# Fitting an antibody to the helices of a DUF771 protein

A lysine stands out on one helix of this DUF771 domain-containing protein, a positive charge with leucine, tyrosine and alanine for neighbors. It belongs to the mostly helical surface that our antibody Fv is designed to recognize.

Target sequence: MGRQIRTNGDKWEVFSTVSDEVVGTFDTQHDVAVWLANDGLYRAKLNAIETLMTFPARWTIDDKYQNGSGKKYYSWLDSLYARSENGENWYQLVDDKLEELMKKK

Starting design: VH: EVQLVESGGGLVQPGGSLRLSCAASGFTVSKYDMSWVRQAPGKGPEWVANIRPGSDKKHYVDSVKGRFTISRDNAKNSLYLQMNSLRAEDTAVYYCARTDEYTKRLEYWGQGTLVTVSS VL: DIQMTQSPSSLSASVGDRVTVTCRASEFIIIALNWYQQKPGKAPKVLIYAALILESGVPSRFSGSGSGTDFTLTISSLQPEDFATYYCQQGLLTPYTFGQGTKLEIK

This is the structural model for those sequences.
């Protein structure tokens, strides 16, 4: 989808077609599989964060695209990437946000 | 290779304090998520607390919040649990564990140290 | 907190049997579930993480399945060294809670 698995010499690479860069390099196919499972888990956490931040107005066309809740999610997402670029741990930031949202009730 | 050795357990009266230590070898404690897990006699494990690498952000199970403090000493490559205002229900074997950052599995455990809270 | 409920609490089985243990989370935990084996006098040991991935060195007779709230640990052909207590643990939200355990005994 936005990930390609390829070889480069004796190494395995995960390439992002979104960022046009290698996002992981591994010694074995098994190591790639473990990385993809972890990546998949965090993608699911990110989808849950999106859902929690945009629900319940998600299902009308006007609410989905013009609703302020969509802006909150994308603003947070921009902050996530900016903080990660400044050296904060992306996975920890996702974990923190999900805890915040799910513990609010 | 990777080893975790807990110490500091013992018998203590209710309301008392105790400090557990965990000496780590084979890896650098400050680079890993580290946890304390306890297991009361005849019961399953109970996750107690963790401390993250980098930010040193800490989390606790509600029953110990305000009473227990997790910390580490990077120079000694060691993890600590300061336990205050101890209660009978804190009686357990206390394990130090290295936590995987992604899955949160406790991938390495020490052999544990027994804490008994009794009059 | 997310509660983890294991079933059964104990079971008896013979060497060679296929054994199934279940674990149910009180909330959706995706695949953030880990399985542990504990023998008397020892610390728990990871068997399976992320619901389905075998930890290095764990025999292939162990397998995990499930997602969401319902998870299963299976031992395809029970061996003498498999008599132990098994725990599930969720890794989604702190506190990272454990199930109460399933004790597997020799029949």
């Amino acid at each position: 989808m936005g990930r390609q698995i390829r070889t480069n010499g004796d190494k395995w690479e995960v390439f992002s077609t979104v960022s046009d860069e290698v996002v992981g390099t591994f010694d074995t196919q098994h190591d790639v599989a473990v990385w993809l499972a972890n990546d998949g888990l965090y993608r699911a956490k990110l989808n849950a964060i999106e859902t929690l931040m945009t629900f319940p107005a998600r299902w009308t066309i006007d609410d989905k695209y013009q609703n302020g809740s969509g802006k909150k999610y994308y603003s947070w997402l921009d902050s996530l990437y900016a903080r990660s670029e400044n050296g904060e741990n992306w996975y920890q930031l996702v974990d923190d946000k999900l805890e915040e949202l799910m513990k609010k009730k | 290779e990777v080893q975790l050795v807990e110490s500091g357990g013992g018998l203590v009266q209710p309301g008392g304090s105790l400090r557990l230590s965990c000496a780590a070898s084979g890896f650098t404690v400050s680079k890993y998520d580290m946890s304390w897990v306890r297991q009361a006699p005849g019961k399953g494990p109970e996750w107690v607390a963790n401390i993250r690498p980098g930010s040193d952000k800490k989390h606790y199970v509600d029953s110990v919040k305000g009473r227990f403090t997790i910390s580490r000493d990077n120079a000694k490559n060691s993890l600590y649990l300061q336990m205050n205002s101890l209660r009978a229900e804190d009686t357990a074997v206390y394990y130090c564990a290295r936590t995987d950052e992604y899955t949160k599995r406790l991938e390495y455990w020490g052999q544990g140290t027994l804490v008994t809270v009794s009059s | 907190d997310i509660q983890m409920t294991q079933s059964p609490s104990s079971l008896s089985a013979s060497v060679g049997d296929r054994v199934t243990v279940t674990c149910r989370a009180s909330e959706f935990i995706i695949i953030a579930l880990n399985w542990y084996q504990q023998k008397p006098g020892k610390a728990p040991k990871v068997l399976i993480y992320a619901a389905l991935i075998l930890e290095s060195g764990v025999p292939s007779r162990f397998s995990g399945s499930g997602s969401g709230t319902d998870f299963t640990l299976t031992i395809s052909s029970l061996q003498p060294e498999d008599f132990a207590t098994y725990y599930c643990q969720q890794g989604l939200l702190t506190p990272y809670t454990f199930g109460q355990g399933t004790k597997l005994e020799i029949k």

HC and LC mark the antibody's heavy and light chain residues, numbered sequentially along each chain. Residues without a prefix are the target's, including that lysine, K45. The structures and binding effects described here may be plausible, but all are computed and none is measured. Each mutant is compared with the parent sequence, meaning the best design up to that point.

## The light chain around K45

With LC I30V and LC A32L in place, predicted binding falls. In the parent sequence, LC I30 in CDR-L1 rests against L41, A44 and K45, while LC A32 only grazes L41. The mutant yields no reliable model of the complex. Valine may leave a gap or leucine may crowd the surface, but the two effects cannot be separated.

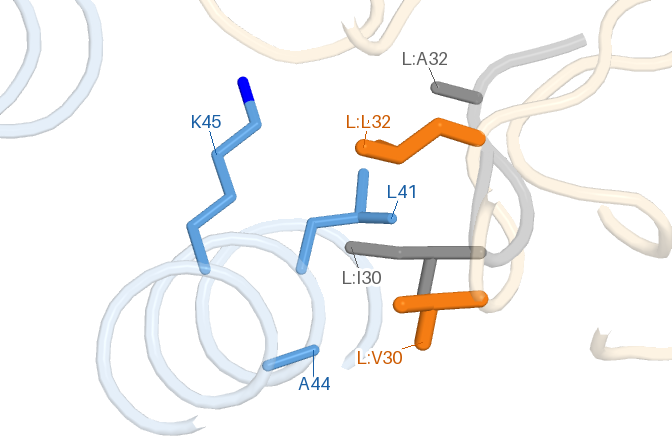
LC I30V and LC A32L beside L41, A44 and K45, with old side chains in gray, new ones in orange and target residues in blue. Each close-up shows one of several predicted models, with close polar atoms joined by dashes; only those that persist from model to model count as bonds in the text.

The single substitution LC I30T also underperforms the parent sequence in predicted binding, again without a dependable pose. Threonine keeps isoleucine's branching but is shorter and carries a hydroxyl. The patch formed by L41, A44 and the hydrocarbon stem of K45 probably prefers the larger, nonpolar side chain.

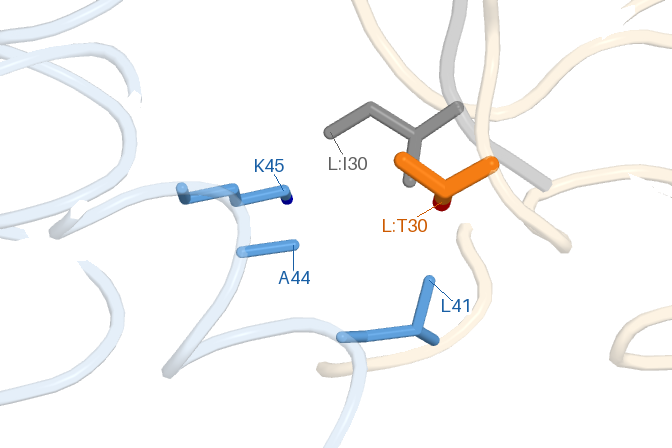
LC I30T next to L41, A44 and K45.

Swapped into CDR-L3, LC G91V, LC L92F and LC L93I together impair modelled binding. In the parent, LC G91 makes no lasting contact, LC L92 leans on K45 and L98, and LC L93 covers E99 and M102. The mutant's placement is uncertain. Added bulk or a less flexible loop could be responsible, though no single substitution can be blamed.

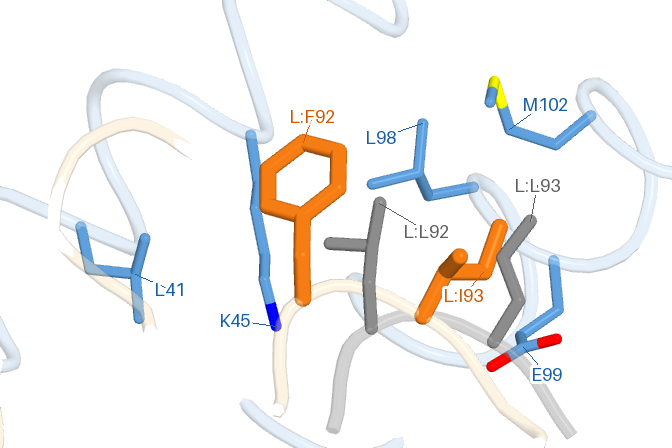
LC L92F and LC L93I with L41, K45, L98, E99 and M102.

The mutant carrying LC A32E and LC S56K is a keeper, predicted to bind better, and it becomes the parent sequence. Where alanine hardly reached L41, glutamate lies against it and forms a salt bridge with K45. HC K104 also gains a hydrogen bond to Y42, although LC L92 loses its packing on K45 and LC T94 its packing on E99. LC 56, in CDR-L2, has no steady contact as either serine or lysine. The new charge pair is therefore the likelier explanation, but it is not tested alone.

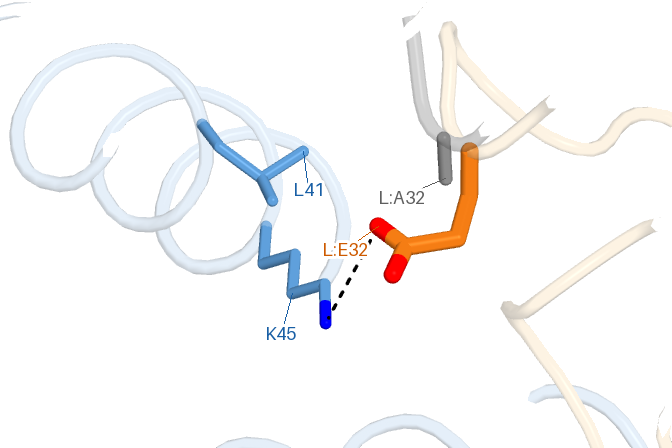
LC A32E alongside L41 and K45.

## The helix from D95 to K103

Next to this parent, the LC E27Y and LC L93M mutant is expected to bind worse. LC E27, in CDR-L1, only brushes M102, whereas LC L93 now sits against E99, M102 and K103. No trustworthy pose emerges for the mutant. Flexible methionine may fill that space less snugly than leucine, or the new tyrosine may be at fault.

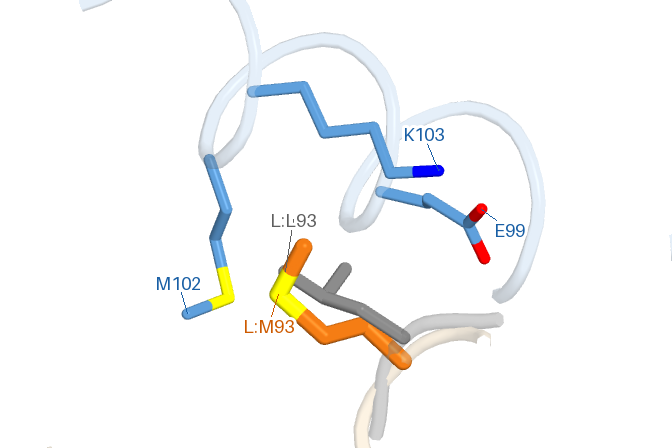
LC L93M facing E99, M102 and K103.

With HC P53G, HC K104Y and LC T94P in place, predicted binding drops sharply, and the model cannot settle on a complex. All three positions make polar contacts in the parent. The backbone of HC P53, in CDR-H2, hydrogen-bonds to Q92. HC K104, in CDR-H3, pairs with D95 and bonds to Y42, and LC T94 bonds to E99 and K103. Glycine loosens a backbone, tyrosine lacks the charge, and proline has neither a hydroxyl nor a backbone NH. Any of these could contribute.

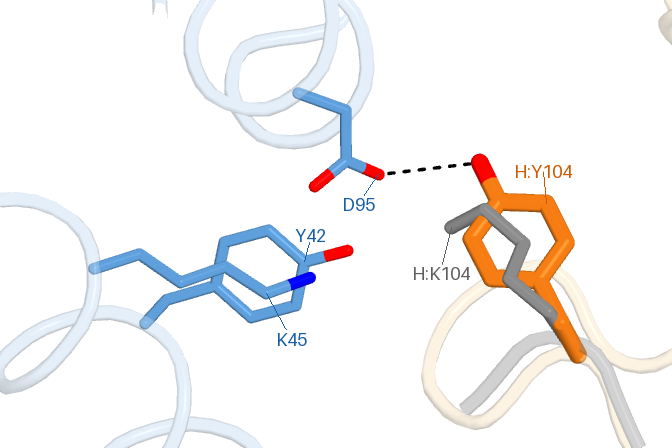
HC K104Y among Y42, K45 and D95.

LC L93K on its own falls far short of the parent in computed binding and leaves no credible pose. Lysine might seem a good partner for E99, but the leucine it replaces also touches M102 and K103. A positive charge pressed against a methionine and another lysine probably costs more than it earns.

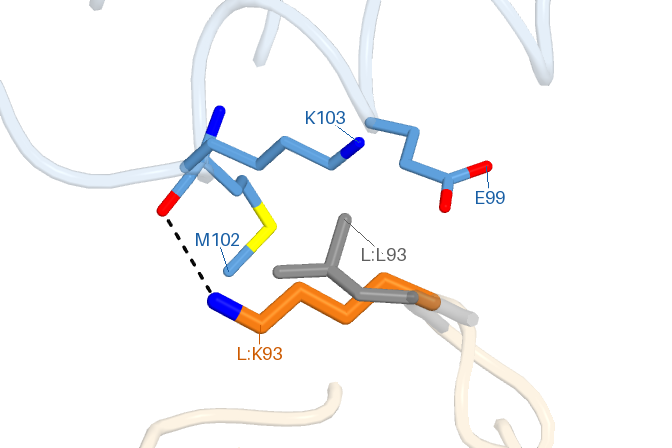
LC L93K near E99, M102 and K103.

Swapped in at the same position, LC L93I boosts predicted binding and is carried forward. Isoleucine touches the same E99, M102 and K103 as leucine, so the contacts do not explain the gain. Branching closer to the backbone may give a better fit. This substitution also appeared in the unsuccessful CDR-L3 triple mutant, which casts suspicion on LC G91V or LC L92F, though that parent was different.

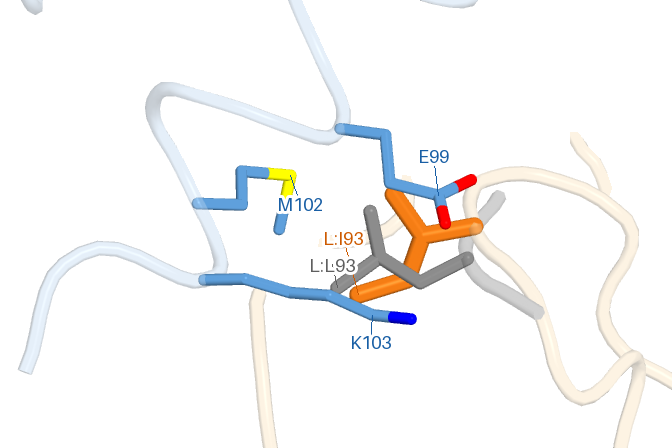
LC L93I against E99, M102 and K103.

## The heavy chain at Q92, D95 and D96

The HC K57R mutant is dropped, as it is predicted to bind worse. Lysine and arginine at this CDR-H2 position both form a salt bridge with D96, and the contacts offer no reason for the difference. Keeping a charge does not guarantee an equivalent fit.

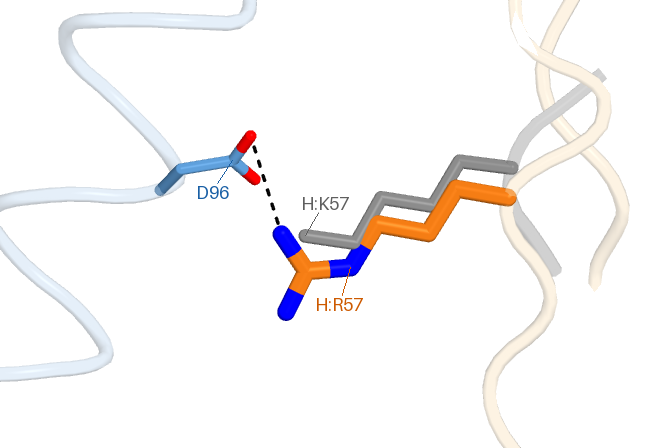
HC K57R with D96.

Compared with the parent, the HC R52W mutant binds about equally well in the model and is not adopted. Arginine, also in CDR-H2, rests on Q92 and makes another salt bridge to D96. Tryptophan gives up that bridge but spreads over Q92, D95 and D96, and HC S55 picks up a hydrogen bond to Q92. Broader packing seems to offset the lost charge pair.

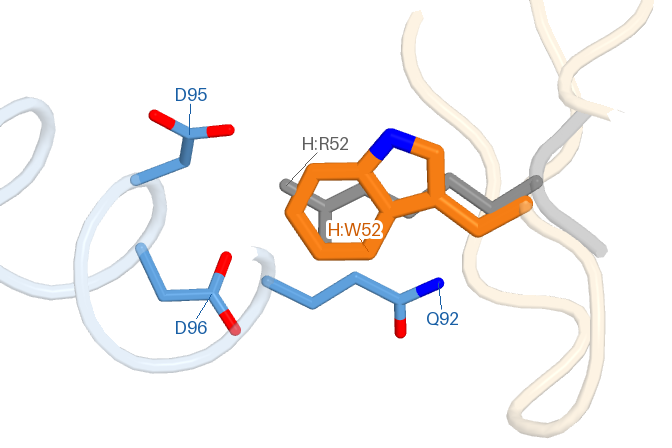
HC R52W beside Q92, D95 and D96.

With HC R52Y, HC P53T and HC K104V in place, expected binding falls steeply, and no reliable pose is found. The mutant removes the charges that pair with D96 and D95 and replaces the proline whose backbone bonds to Q92. Since HC 52 tolerates tryptophan, losing the arginine is unlikely to be the whole story. HC P53 and HC K104, both also changed in an earlier large loss, are natural suspects.

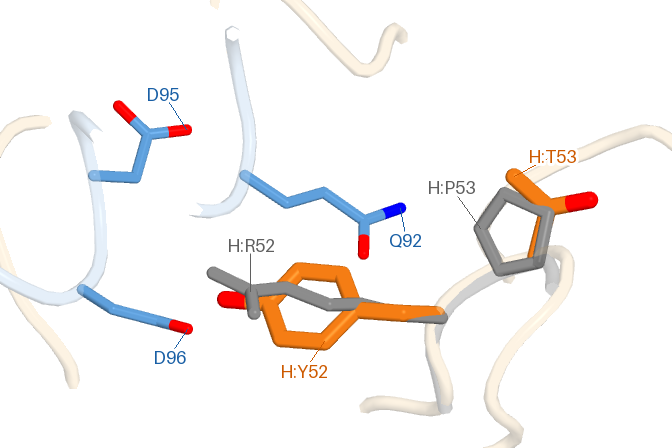
HC R52Y and HC P53T laid onto the parent's pose, with Q92, D95 and D96.

## CDR-H3 and the neighboring light chain loops

HC L106F roughly matches the parent sequence in predicted binding, so the leucine stays. Neither side chain at this CDR-H3 position keeps contact with the target, which probably explains why the larger ring matters so little.

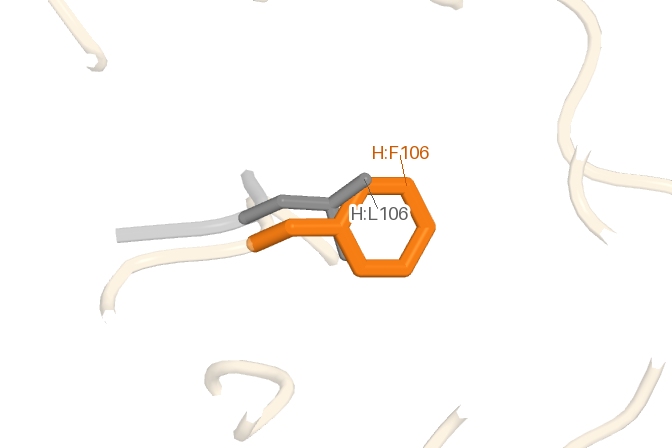
HC L106F, with no target residue close enough to be drawn.

Swapped into CDR-L1, LC F28Y and LC I30V severely impair modelled binding. LC F28 just reaches M102, and tyrosine has no steady contact at all. LC I30 sits against A44 and K45, while valine only skims A44. LC I93 also loses its contact with K103, and a new hydrogen bond from HC S55 to Q92 does not make up the deficit. The tyrosine may share the blame, but every mutant that shortens LC 30 fares worse, suggesting that isoleucine's extra carbon matters.

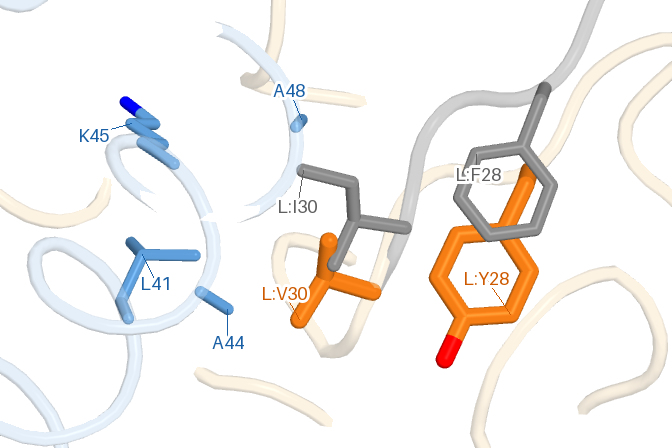
LC I30V and LC F28Y with L41, A44, K45 and A48.

The LC T94D mutant is discarded, with much weaker predicted binding and no dependable pose. This CDR-L3 threonine hydrogen-bonds to E99 and K103 through both side chain and backbone, and it rests on E99 as well. Aspartate could attract K103, but it likely repels E99 and cannot donate a hydrogen bond as the hydroxyl does.

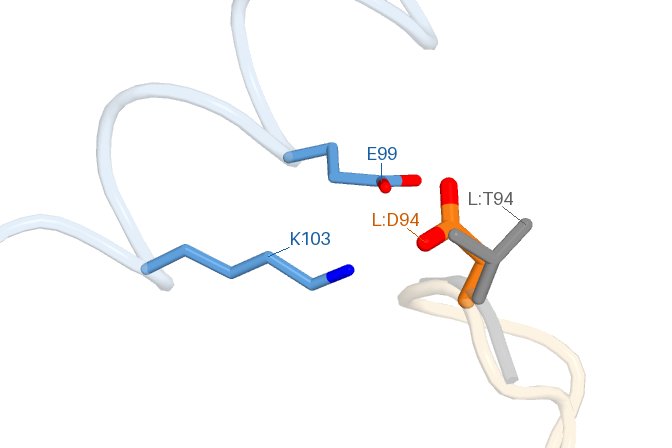
LC T94D laid onto the parent's pose beside E99 and K103.

Next to the parent, the HC K104I mutant is predicted to bind far worse, and its placement is unresolved. Isoleucine can make neither the salt bridge to D95 nor the hydrogen bond to Y42. These appear to outweigh any repulsion between HC K104 and nearby K45. Losing the lysine alone is thus costly, which fits the results for both triple mutants that replace it.

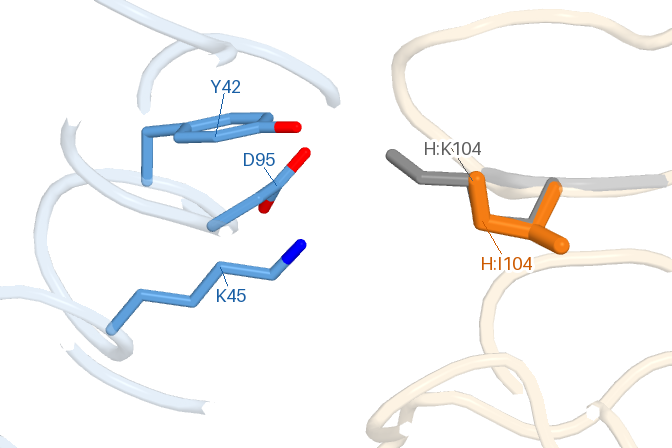
HC K104I laid onto the parent's pose among Y42, K45 and D95.

## From the N89 loop to H30

With HC E101Q, LC E32D and LC I53V in place, predicted binding rises, and all three enter the parent sequence. In CDR-H3, glutamine keeps glutamate's hydrogen bond to N89 while shedding a negative charge. The shorter LC D32 retains both the L41 contact and the K45 salt bridge. In CDR-L2, valine only grazes A37, where isoleucine sat firmly. Elsewhere, HC Y102 gains a backbone hydrogen bond to Y42, and LC L92 returns to K45. The interface may be settling more closely, but no one substitution can take the credit.

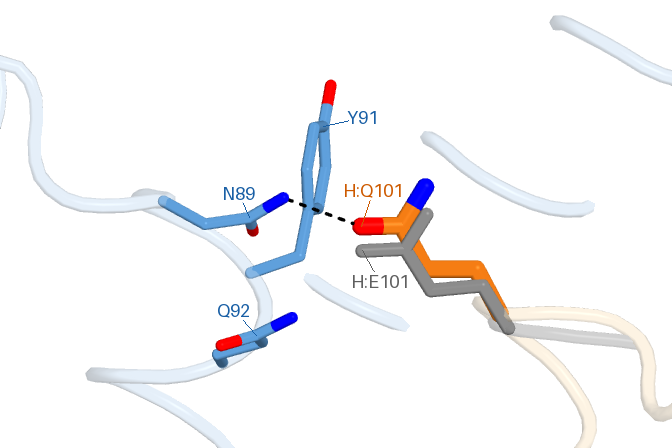
HC E101Q near N89, Y91 and Q92.

LC Y49L, a framework substitution just before CDR-L2, outperforms that parent in computed binding and is kept. Tyrosine makes only glancing contact with H30 and V34, whereas leucine nestles against V34. LC V53 now rests on A33, and the backbones of LC L54 and LC K56 both hydrogen-bond to H30. The smaller side chain probably lets the whole loop approach the helix.

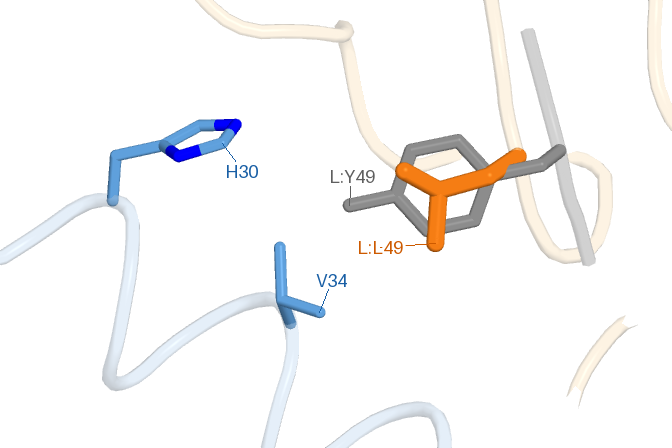
LC Y49L beside H30 and V34.

## The whole interface

That mutant is the best design overall, with a confidently modelled interface and predicted binding far better than at the start. It carries HC E101Q together with LC A32D, LC Y49L, LC I53V, LC S56K and LC L93I.

Final design: VH: EVQLVESGGGLVQPGGSLRLSCAASGFTVSKYDMSWVRQAPGKGPEWVANIRPGSDKKHYVDSVKGRFTISRDNAKNSLYLQMNSLRAEDTAVYYCARTDQYTKRLEYWGQGTLVTVSS VL: DIQMTQSPSSLSASVGDRVTVTCRASEFIIIDLNWYQQKPGKAPKVLILAALVLEKGVPSRFSGSGSGTDFTLTISSLQPEDFATYYCQQGLITPYTFGQGTKLEIK

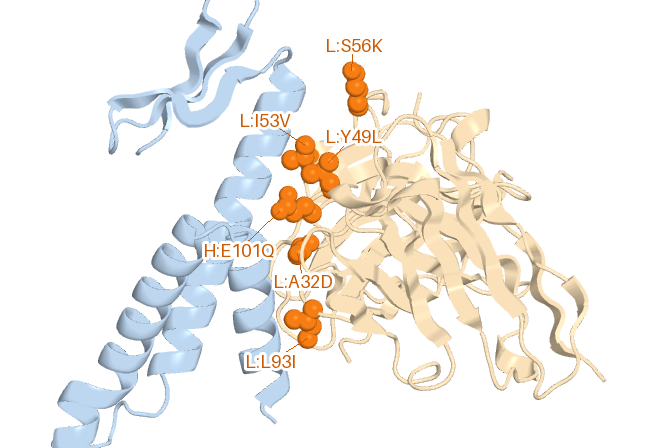
The final complex, with the target in pale blue, the antibody in pale orange and side chains that differ from the start as orange spheres.

Around K45, the predictions favor an acidic residue at LC 32 to meet the charge and isoleucine at LC 30 to cover the nonpolar surface. Along the helix from D95 to K103, they favor lysine at HC 104 for D95 and Y42, and lysine over arginine at HC 57 for D96. They also prefer isoleucine at LC 93 against M102, and threonine at LC 94 for its bonds to E99 and K103. HC 52 accepts either arginine or tryptophan.

At the edges, the favored design has leucine at LC 49 against V34, CDR-L2 backbone against H30, and a polar HC 101 bonded to N89. HC Y102, lying on N38, Y42 and Y91, and LC L92, on K45, L98 and M102, complete the core, though neither is varied alone. The changes to avoid, according to these predictions, are shortening LC 30, putting lysine at LC 93 or aspartate at LC 94, and trading HC K104 for a hydrophobic side chain.